# Side-chain preferences of a minibinder against a Polyangium DUF3421 protein

The target was a DUF3421 domain-containing protein from Polyangium, possibly a single domain of it: MLKRVQRKLAVGFALLSGMVASGLALRSAIALPEGFSWVFGTNGYVPPGAIPGGSEPGRILYICHGWYQGGLHPGKIVGANCNIGWGGREVLLNAYEVLVGDQWRVQWIDASHGVVPEGAVSGGYEPGRPNLYICRAQYRGWQPGKIVGENCNFGYGGEEKLSVYYQVLTANE

The starting design was a 69-residue minibinder: MSTGELTREERIEVAEEFLENAQESLDEQEEKLAASTDEDDREEIRELIARIKVAMAQARDKLAAIRAQ

This is the structural model for those sequences.
């Protein structure tokens, strides 16, 4: 259970702790903001209304999640798959869901060192981590991933990359 | 690489595969619970199991809606 010191990292943001008391936090991690949904996809399918998470030369990187090794992990659609970082590797998931909603109701908020701003959108969870908040980091374009520890973790080039500086997907109610 | 909408049959197939992957994650957690001896760990695993079951129920609802089309 990570009940870290709120405001221990006032790094450019006057943030309240994004973590709430145990039972309430669990419920909010399951609930998606009204007007957003996860839509089934495979083989690179991106449904209408998919929220762009980032880009690299020649493509938009849409936000997805998929099941792997006991967790539901956010990542990005590349080619035919939802690509996630896990265990030091880039894992390619052919069955996934894509985040759909009004992109004008979301913002990308600068953060670092594990800070999760208020309104952060959870993209999944895993053993020991009740929320895997959706983030993106600069690495040859904005690369979608998940906040783990102090970093935004994402898959790239067969590896799991970590960045201590990132942006967090947030949504207005 | 799909250039258009998924067919109804393709949507059913991917929903079934997504649910299979969720079931594998659930089975893994149930094995961990059966082997766990620390009560704090056991409680954390039970909470995760409950969340996976809710997610699977939501996915089954979506699959049922696809089948009804």

The site comprised strands bearing the target's Phe40, Trp67, Glu97 and Tyr125, bordered by loops around Tyr45, Gly70 and Pro127. Two binder helices lay across it, preceded by an N-terminal loop. All structures and binding outcomes here came from prediction, not measurement. Each step applied its swaps to the incumbent, the best design up to that point.

## The Trp67 face and its neighbours

With M1L and A22E, the binder was predicted to grip the target far worse, and the starting design stayed. Its Met1 had only grazed the target's Asn43, whereas its Ala22 in helix 1 had rested against the target's Trp67. The variant could not be placed reliably. Crowding a charged glutamate against the indole ring was a plausible cause, although the swaps were not separated.

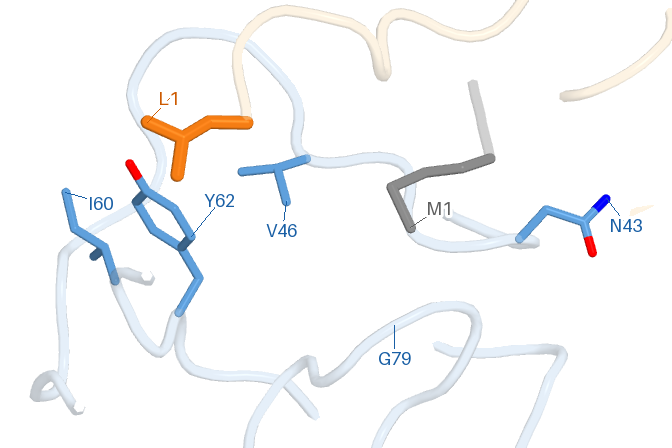
M1L laid onto the earlier pose near the target's Asn43 and Val46, with the old side chain gray, the new one orange and target residues blue. Dashes in these pictures mark polar contacts in a single prediction; a bond that most other predictions lack is treated as absent in the text.

In step 2, the model suggested that V54L and Q58E left affinity higher than before, and this variant became the incumbent. Both helix 2 positions had merely brushed the target's Ile30. The longer Leu54 reached the target's Leu26, while Glu58 made no lasting contact. Added hydrophobic burial may have helped, but neither swap could be credited alone.

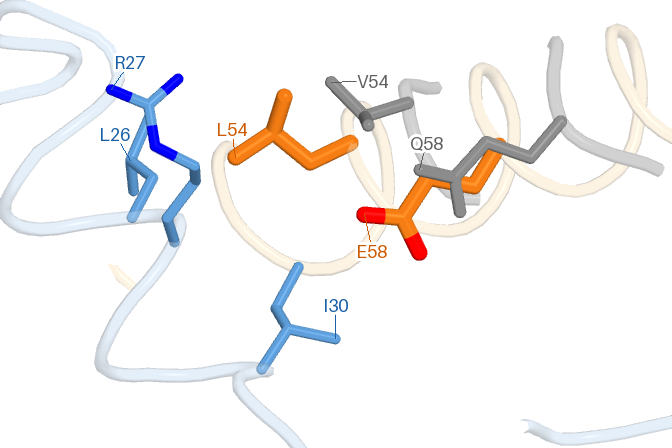
V54L and Q58E beside the target's Leu26, Arg27 and Ile30.

In the A22M and R51K variant, the computed association was weaker than in the incumbent. Met22 still met the target's Trp67. In helix 2, Lys51 kept arginine's contact with the target's Tyr125 and its hydrogen bond to the Pro130 backbone, but lost the backbone-mediated bond to Tyr125. The binder's Ala55 and Ala59 also left the target's Trp67 and Phe40, as though the bulkier methionine had propped helix 2 away.

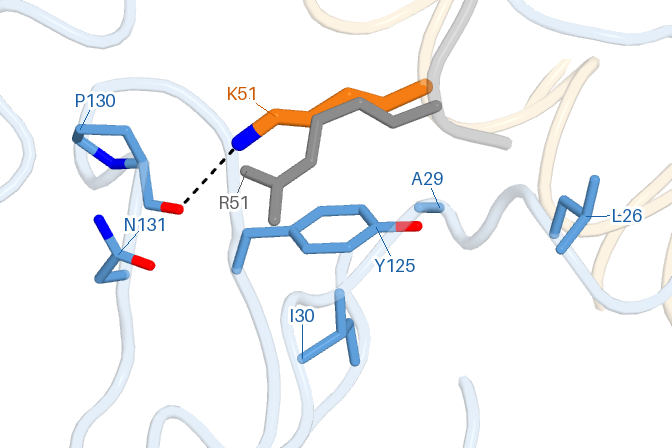
R51K with the target's Tyr125, Pro130 and Asn131.

The A22Q and A59E variant was expected to lose much of its affinity. Gln22 no longer lay against the target's Trp67 and only skimmed Tyr125. Glu59 in helix 2 stayed on the target's Phe40 but brought a negative charge close to Glu97, while the binder's Val14 and Glu17 came off the target's Ala95. Both crowding and repulsion could have contributed.

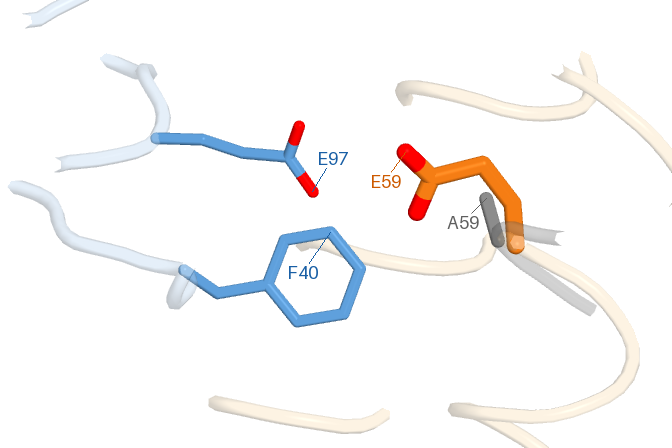
A59E beside the target's Phe40 and Glu97.

## The aromatic patch and the Tyr125 edge

The reading for step 5, F18Q with N21R, was a probable large loss in affinity. In helix 1, Phe18 had nestled among the target's Phe40, Trp67, Tyr96 and Glu97, and Asn21 had leaned on Trp67. No dependable pose emerged for the variant. Glutamine would be a poor substitute for a ring in this aromatic patch, although the long, charged arginine may have shared the blame.

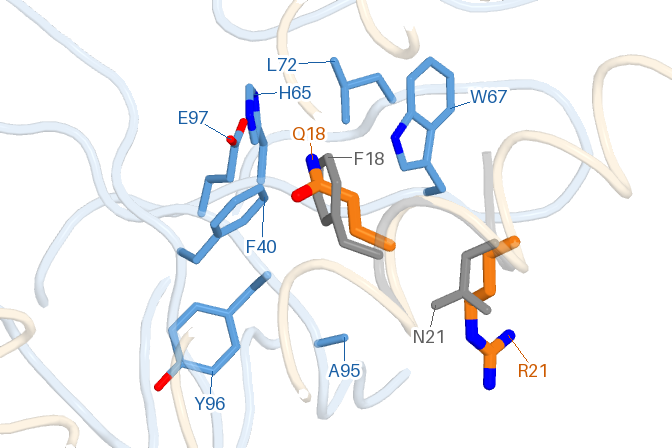
F18Q and N21R laid onto the earlier pose, near the target's Phe40, Trp67, Tyr96 and Glu97.

With A22L and L54F, the modelled grip was far worse. Leu22 remained against the target's Trp67, Phe54 moved from the target's Leu26 to Ile30 and Ala31, and the pose shifted. The binder's Val14 and Glu17 again lost the target's Ala95. Both swaps added hydrophobic bulk, which suggested that fit mattered more than hydrophobicity alone.

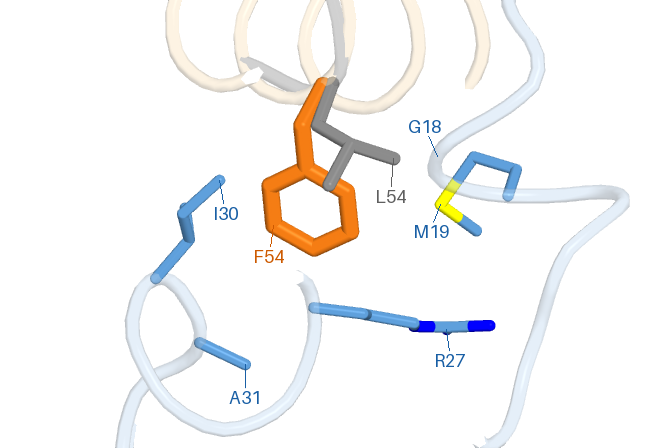
L54F near the target's Ile30 and Ala31, with the old binder laid onto the new pose.

The model put affinity lower than before for E44Q and R51A. The binder's position 44 in helix 2 hardly reached the target's Gly128 with either side chain. Ala51 preserved the contact and backbone hydrogen bond with the target's Tyr125, but could not reach the Pro130 backbone. That missing bond was the likelier explanation.

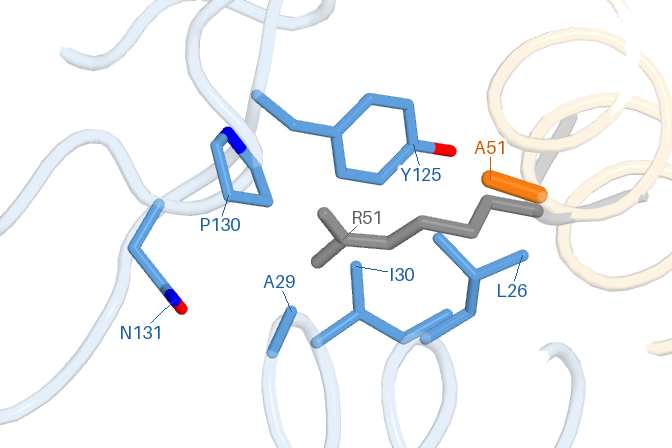
R51A with the target's Tyr125 and Pro130.

In step 8, E17Y and R51K gave a predicted association weaker than the incumbent's. Tyr17 in helix 1 touched the target's Ala95, as glutamate had, and this time Lys51 kept the bonds to the target's Tyr125 and Pro130. The pose nevertheless shifted, and the binder's Leu6 left the target's Thr42. The contacts at the swapped positions did not explain the loss.

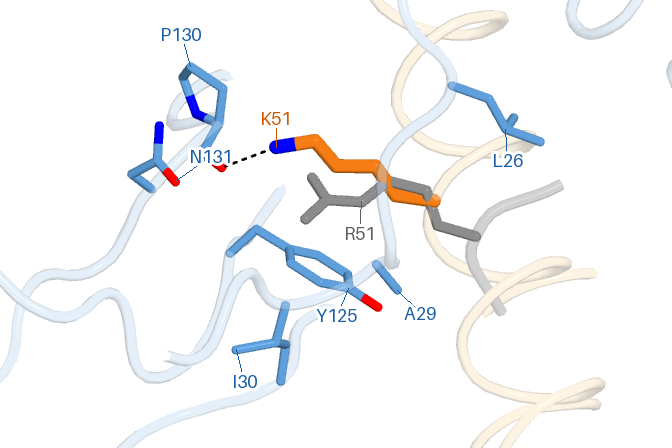
R51K among the target's Ala29, Tyr125 and Pro130.

## The Gly70 turn and the rim

The E28I and Q29D variant was expected to gain affinity, and it became the incumbent, carrying V54L and Q58E forward. In helix 1, Glu28 had hydrogen-bonded to the target's Gly70 backbone, whereas Ile28 lay against Gln69 and Gly70. The shorter Asp29 settled onto Gly70, which glutamine had only grazed. The binder's Leu48 also reached the target's Glu126, although its Ser25 left Trp67. Close packing around the turn may have outweighed an exposed hydrogen bond, but the swaps were only tested together.

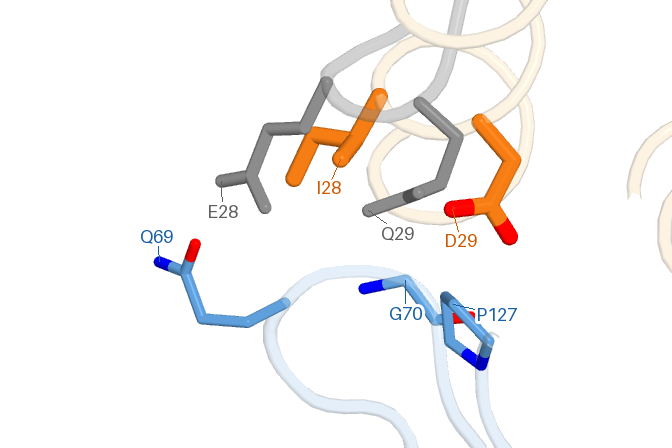
E28I and Q29D beside the target's Gln69, Gly70 and Pro127.

For E5P and E44D, the calculation indicated probably no real difference, and the incumbent stayed. Glu5 in the binder's N-terminal loop had brushed the target's Tyr45 and Pro48, and proline brushed only Tyr45. Neither acid at position 44 engaged the target consistently, so there was apparently little to lose.

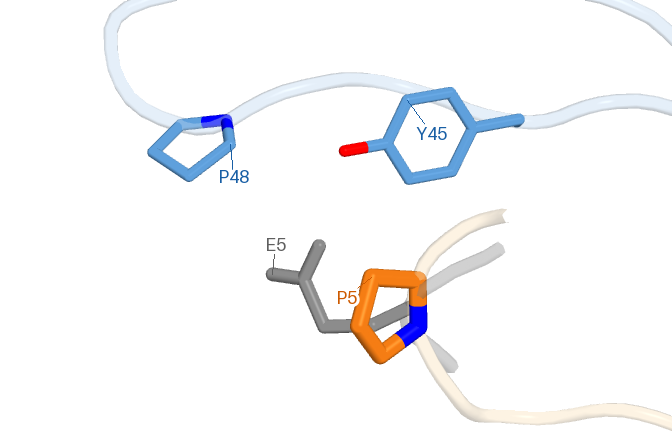
E5P near the target's Tyr45 and Pro48.

With A22S and L48V in step 11, the binder was predicted to grip about as well, and neither swap was kept. Ser22 stayed against the target's Trp67, and Val48 in helix 2 retained leucine's contacts with the target's Tyr125, Glu126 and Pro127. Serine is close to alanine in size, and its tolerance, unlike that of the larger replacements, pointed to limited room at position 22.

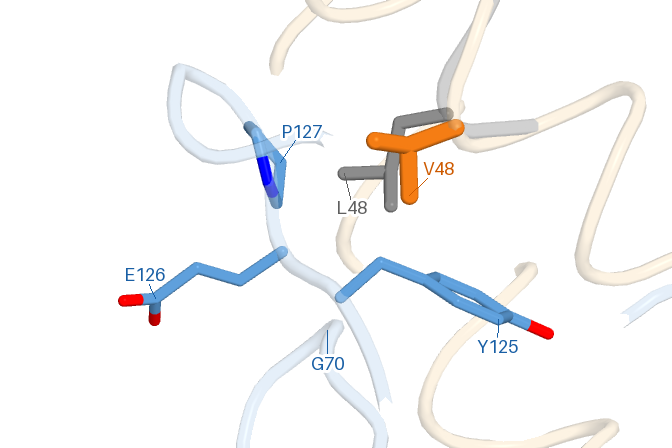
L48V by the target's Tyr125, Glu126 and Pro127, with the old binder laid onto the new pose.

The model suggested that S2N and E47D left affinity about where it was, so the incumbent stood. Ser2 had skimmed the target's Asn43, Tyr45 and Val46. Asn2 lay against the target's Gly44 and Tyr45, with backbone-to-backbone hydrogen bonding to Gly44 and Val46. Position 47 in helix 2 held no stable contact either way. The cost of ordering a flexible terminus may have offset the new bonding.

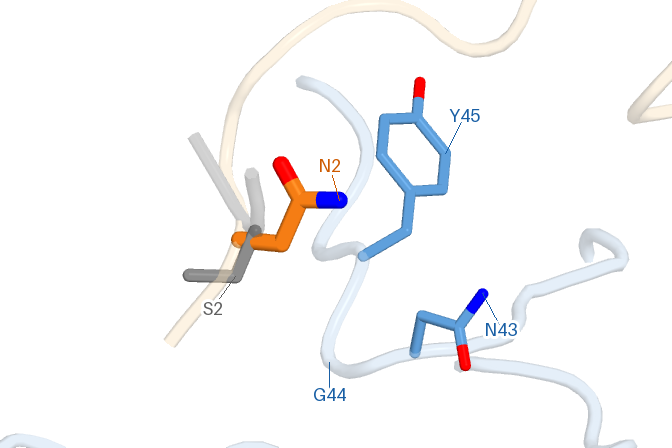
S2N alongside the target's Asn43, Gly44 and Tyr45.

In the D40G and L48A variant, the computed association was about as strong as in the incumbent, which was retained. The binder's position 40 in helix 2 stayed clear of the target. Ala48 kept the target's Pro127 but gave up Tyr125 and Glu126, while the binder's Asp29 and Glu44 picked up Pro127 and Gly128. Leucine's bulk therefore seemed dispensable here.

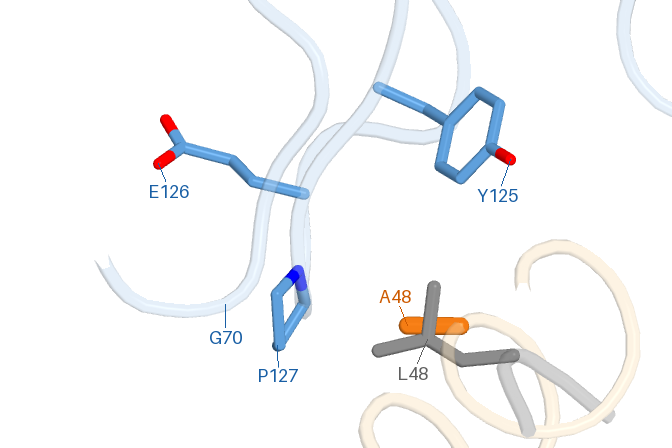
L48A near the target's Tyr125, Glu126 and Pro127.

## The Phe40 flank and the polar contacts of helix 2

The V14N and R51F variant was expected to lose a great deal of affinity. Val14 in helix 1 had fitted among the target's Phe40, Thr42 and Ala95, and Arg51 had been hydrogen-bonded to the backbones of the target's Ala29 and Pro130. The binder adopted a different pose, with Asn14 bonding to the target's Asn94 and Phe51 lying against Ile30, Trp38, His65 and Trp67. These new contacts apparently could not replace the original nonpolar fit and hydrogen bonds.

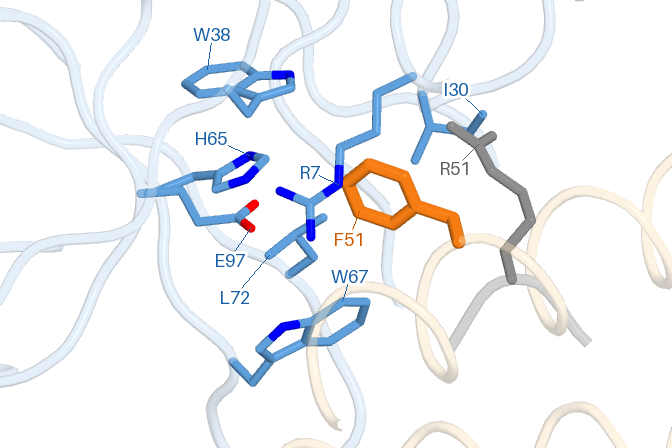
R51F among the target's Ile30, Trp38, His65 and Trp67.

The reading for L6H with K62M was a probable loss in affinity. Leu6 in the binder's loop had covered the target's Thr42 and Tyr45. Lys62 in helix 2 had lain on the target's Phe40, bonded to the Trp38 backbone and formed a salt bridge with Glu97. In a changed pose, His6 hydrogen-bonded to the target's Asn43 and Asn94, while Met62 touched Phe40 and Thr42. Methionine mimics lysine's aliphatic stem but lacks its charged tip, which may have helped orient the binder.

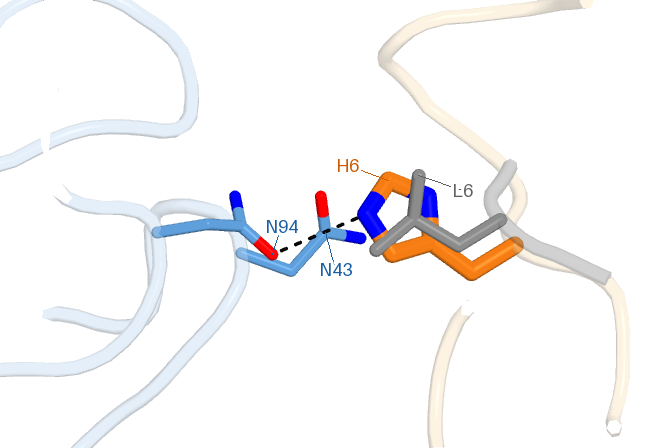
L6H by the target's Asn43 and Asn94, with the old binder laid onto the new pose.

With R51W and K62L, the predicted grip was far worse, and no trustworthy pose was found. Tryptophan could hardly reproduce arginine's bonding to the target's Ala29 and Pro130, and leucine could not pair with the target's Glu97. Removing both positive side chains probably left helix 2 poorly anchored, though their individual shares were unresolved.

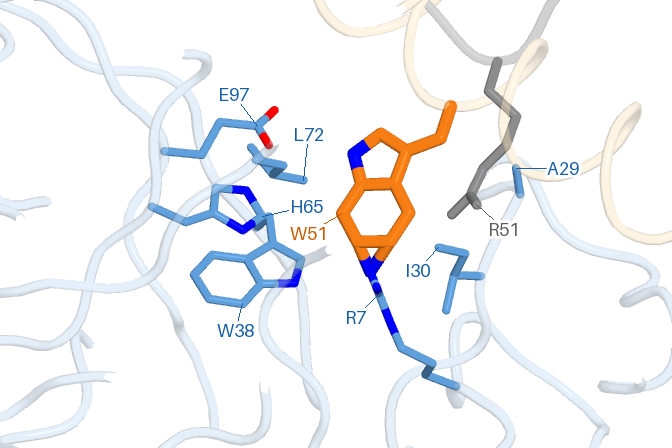
R51W near the target's Ala29, Ile30, Trp38 and His65.

## The interface as a whole

The best design came from step 9 and carried E28I, Q29D, V54L and Q58E. It was predicted to bind far better than the start, with a confidently modelled interface.

Its sequence was: MSTGELTREERIEVAEEFLENAQESLDIDEEKLAASTDEDDREEIRELIARIKLAMAEARDKLAAIRAQ

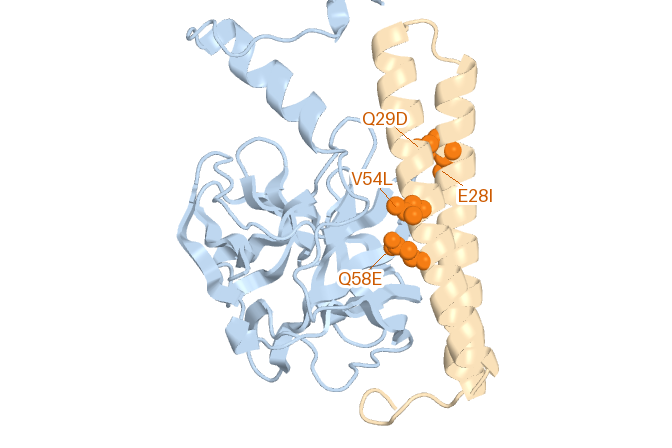
The whole final complex, with the target pale blue, the binder pale orange and the side chains that differ from the start as orange spheres.

Since all swaps were paired, preferences at single positions remained inferences. The predictions favored a close nonpolar fit over the target's Phe40 and Trp67, with an aromatic ring at binder position 18, hydrophobic Leu6 and Val14 alongside, and small side chains at 22 and 59. They favored arginine at binder position 51, bonding to the target's backbone near Tyr125, and lysine at 62, pairing with the target's Glu97. At the edges, they preferred the binder's Ile28 and Asp29 against the target's Gly70 turn, and Leu54 together with Glu58. Binder positions 2, 5, 40, 44, 47 and 48 tolerated change. What the predictions argued against was anything much larger than alanine at 22, an acid beside the target's Glu97, polar replacements in the nonpolar core, aromatic bulk at 51 or 54, and loss of the positive charge at 51 or 62.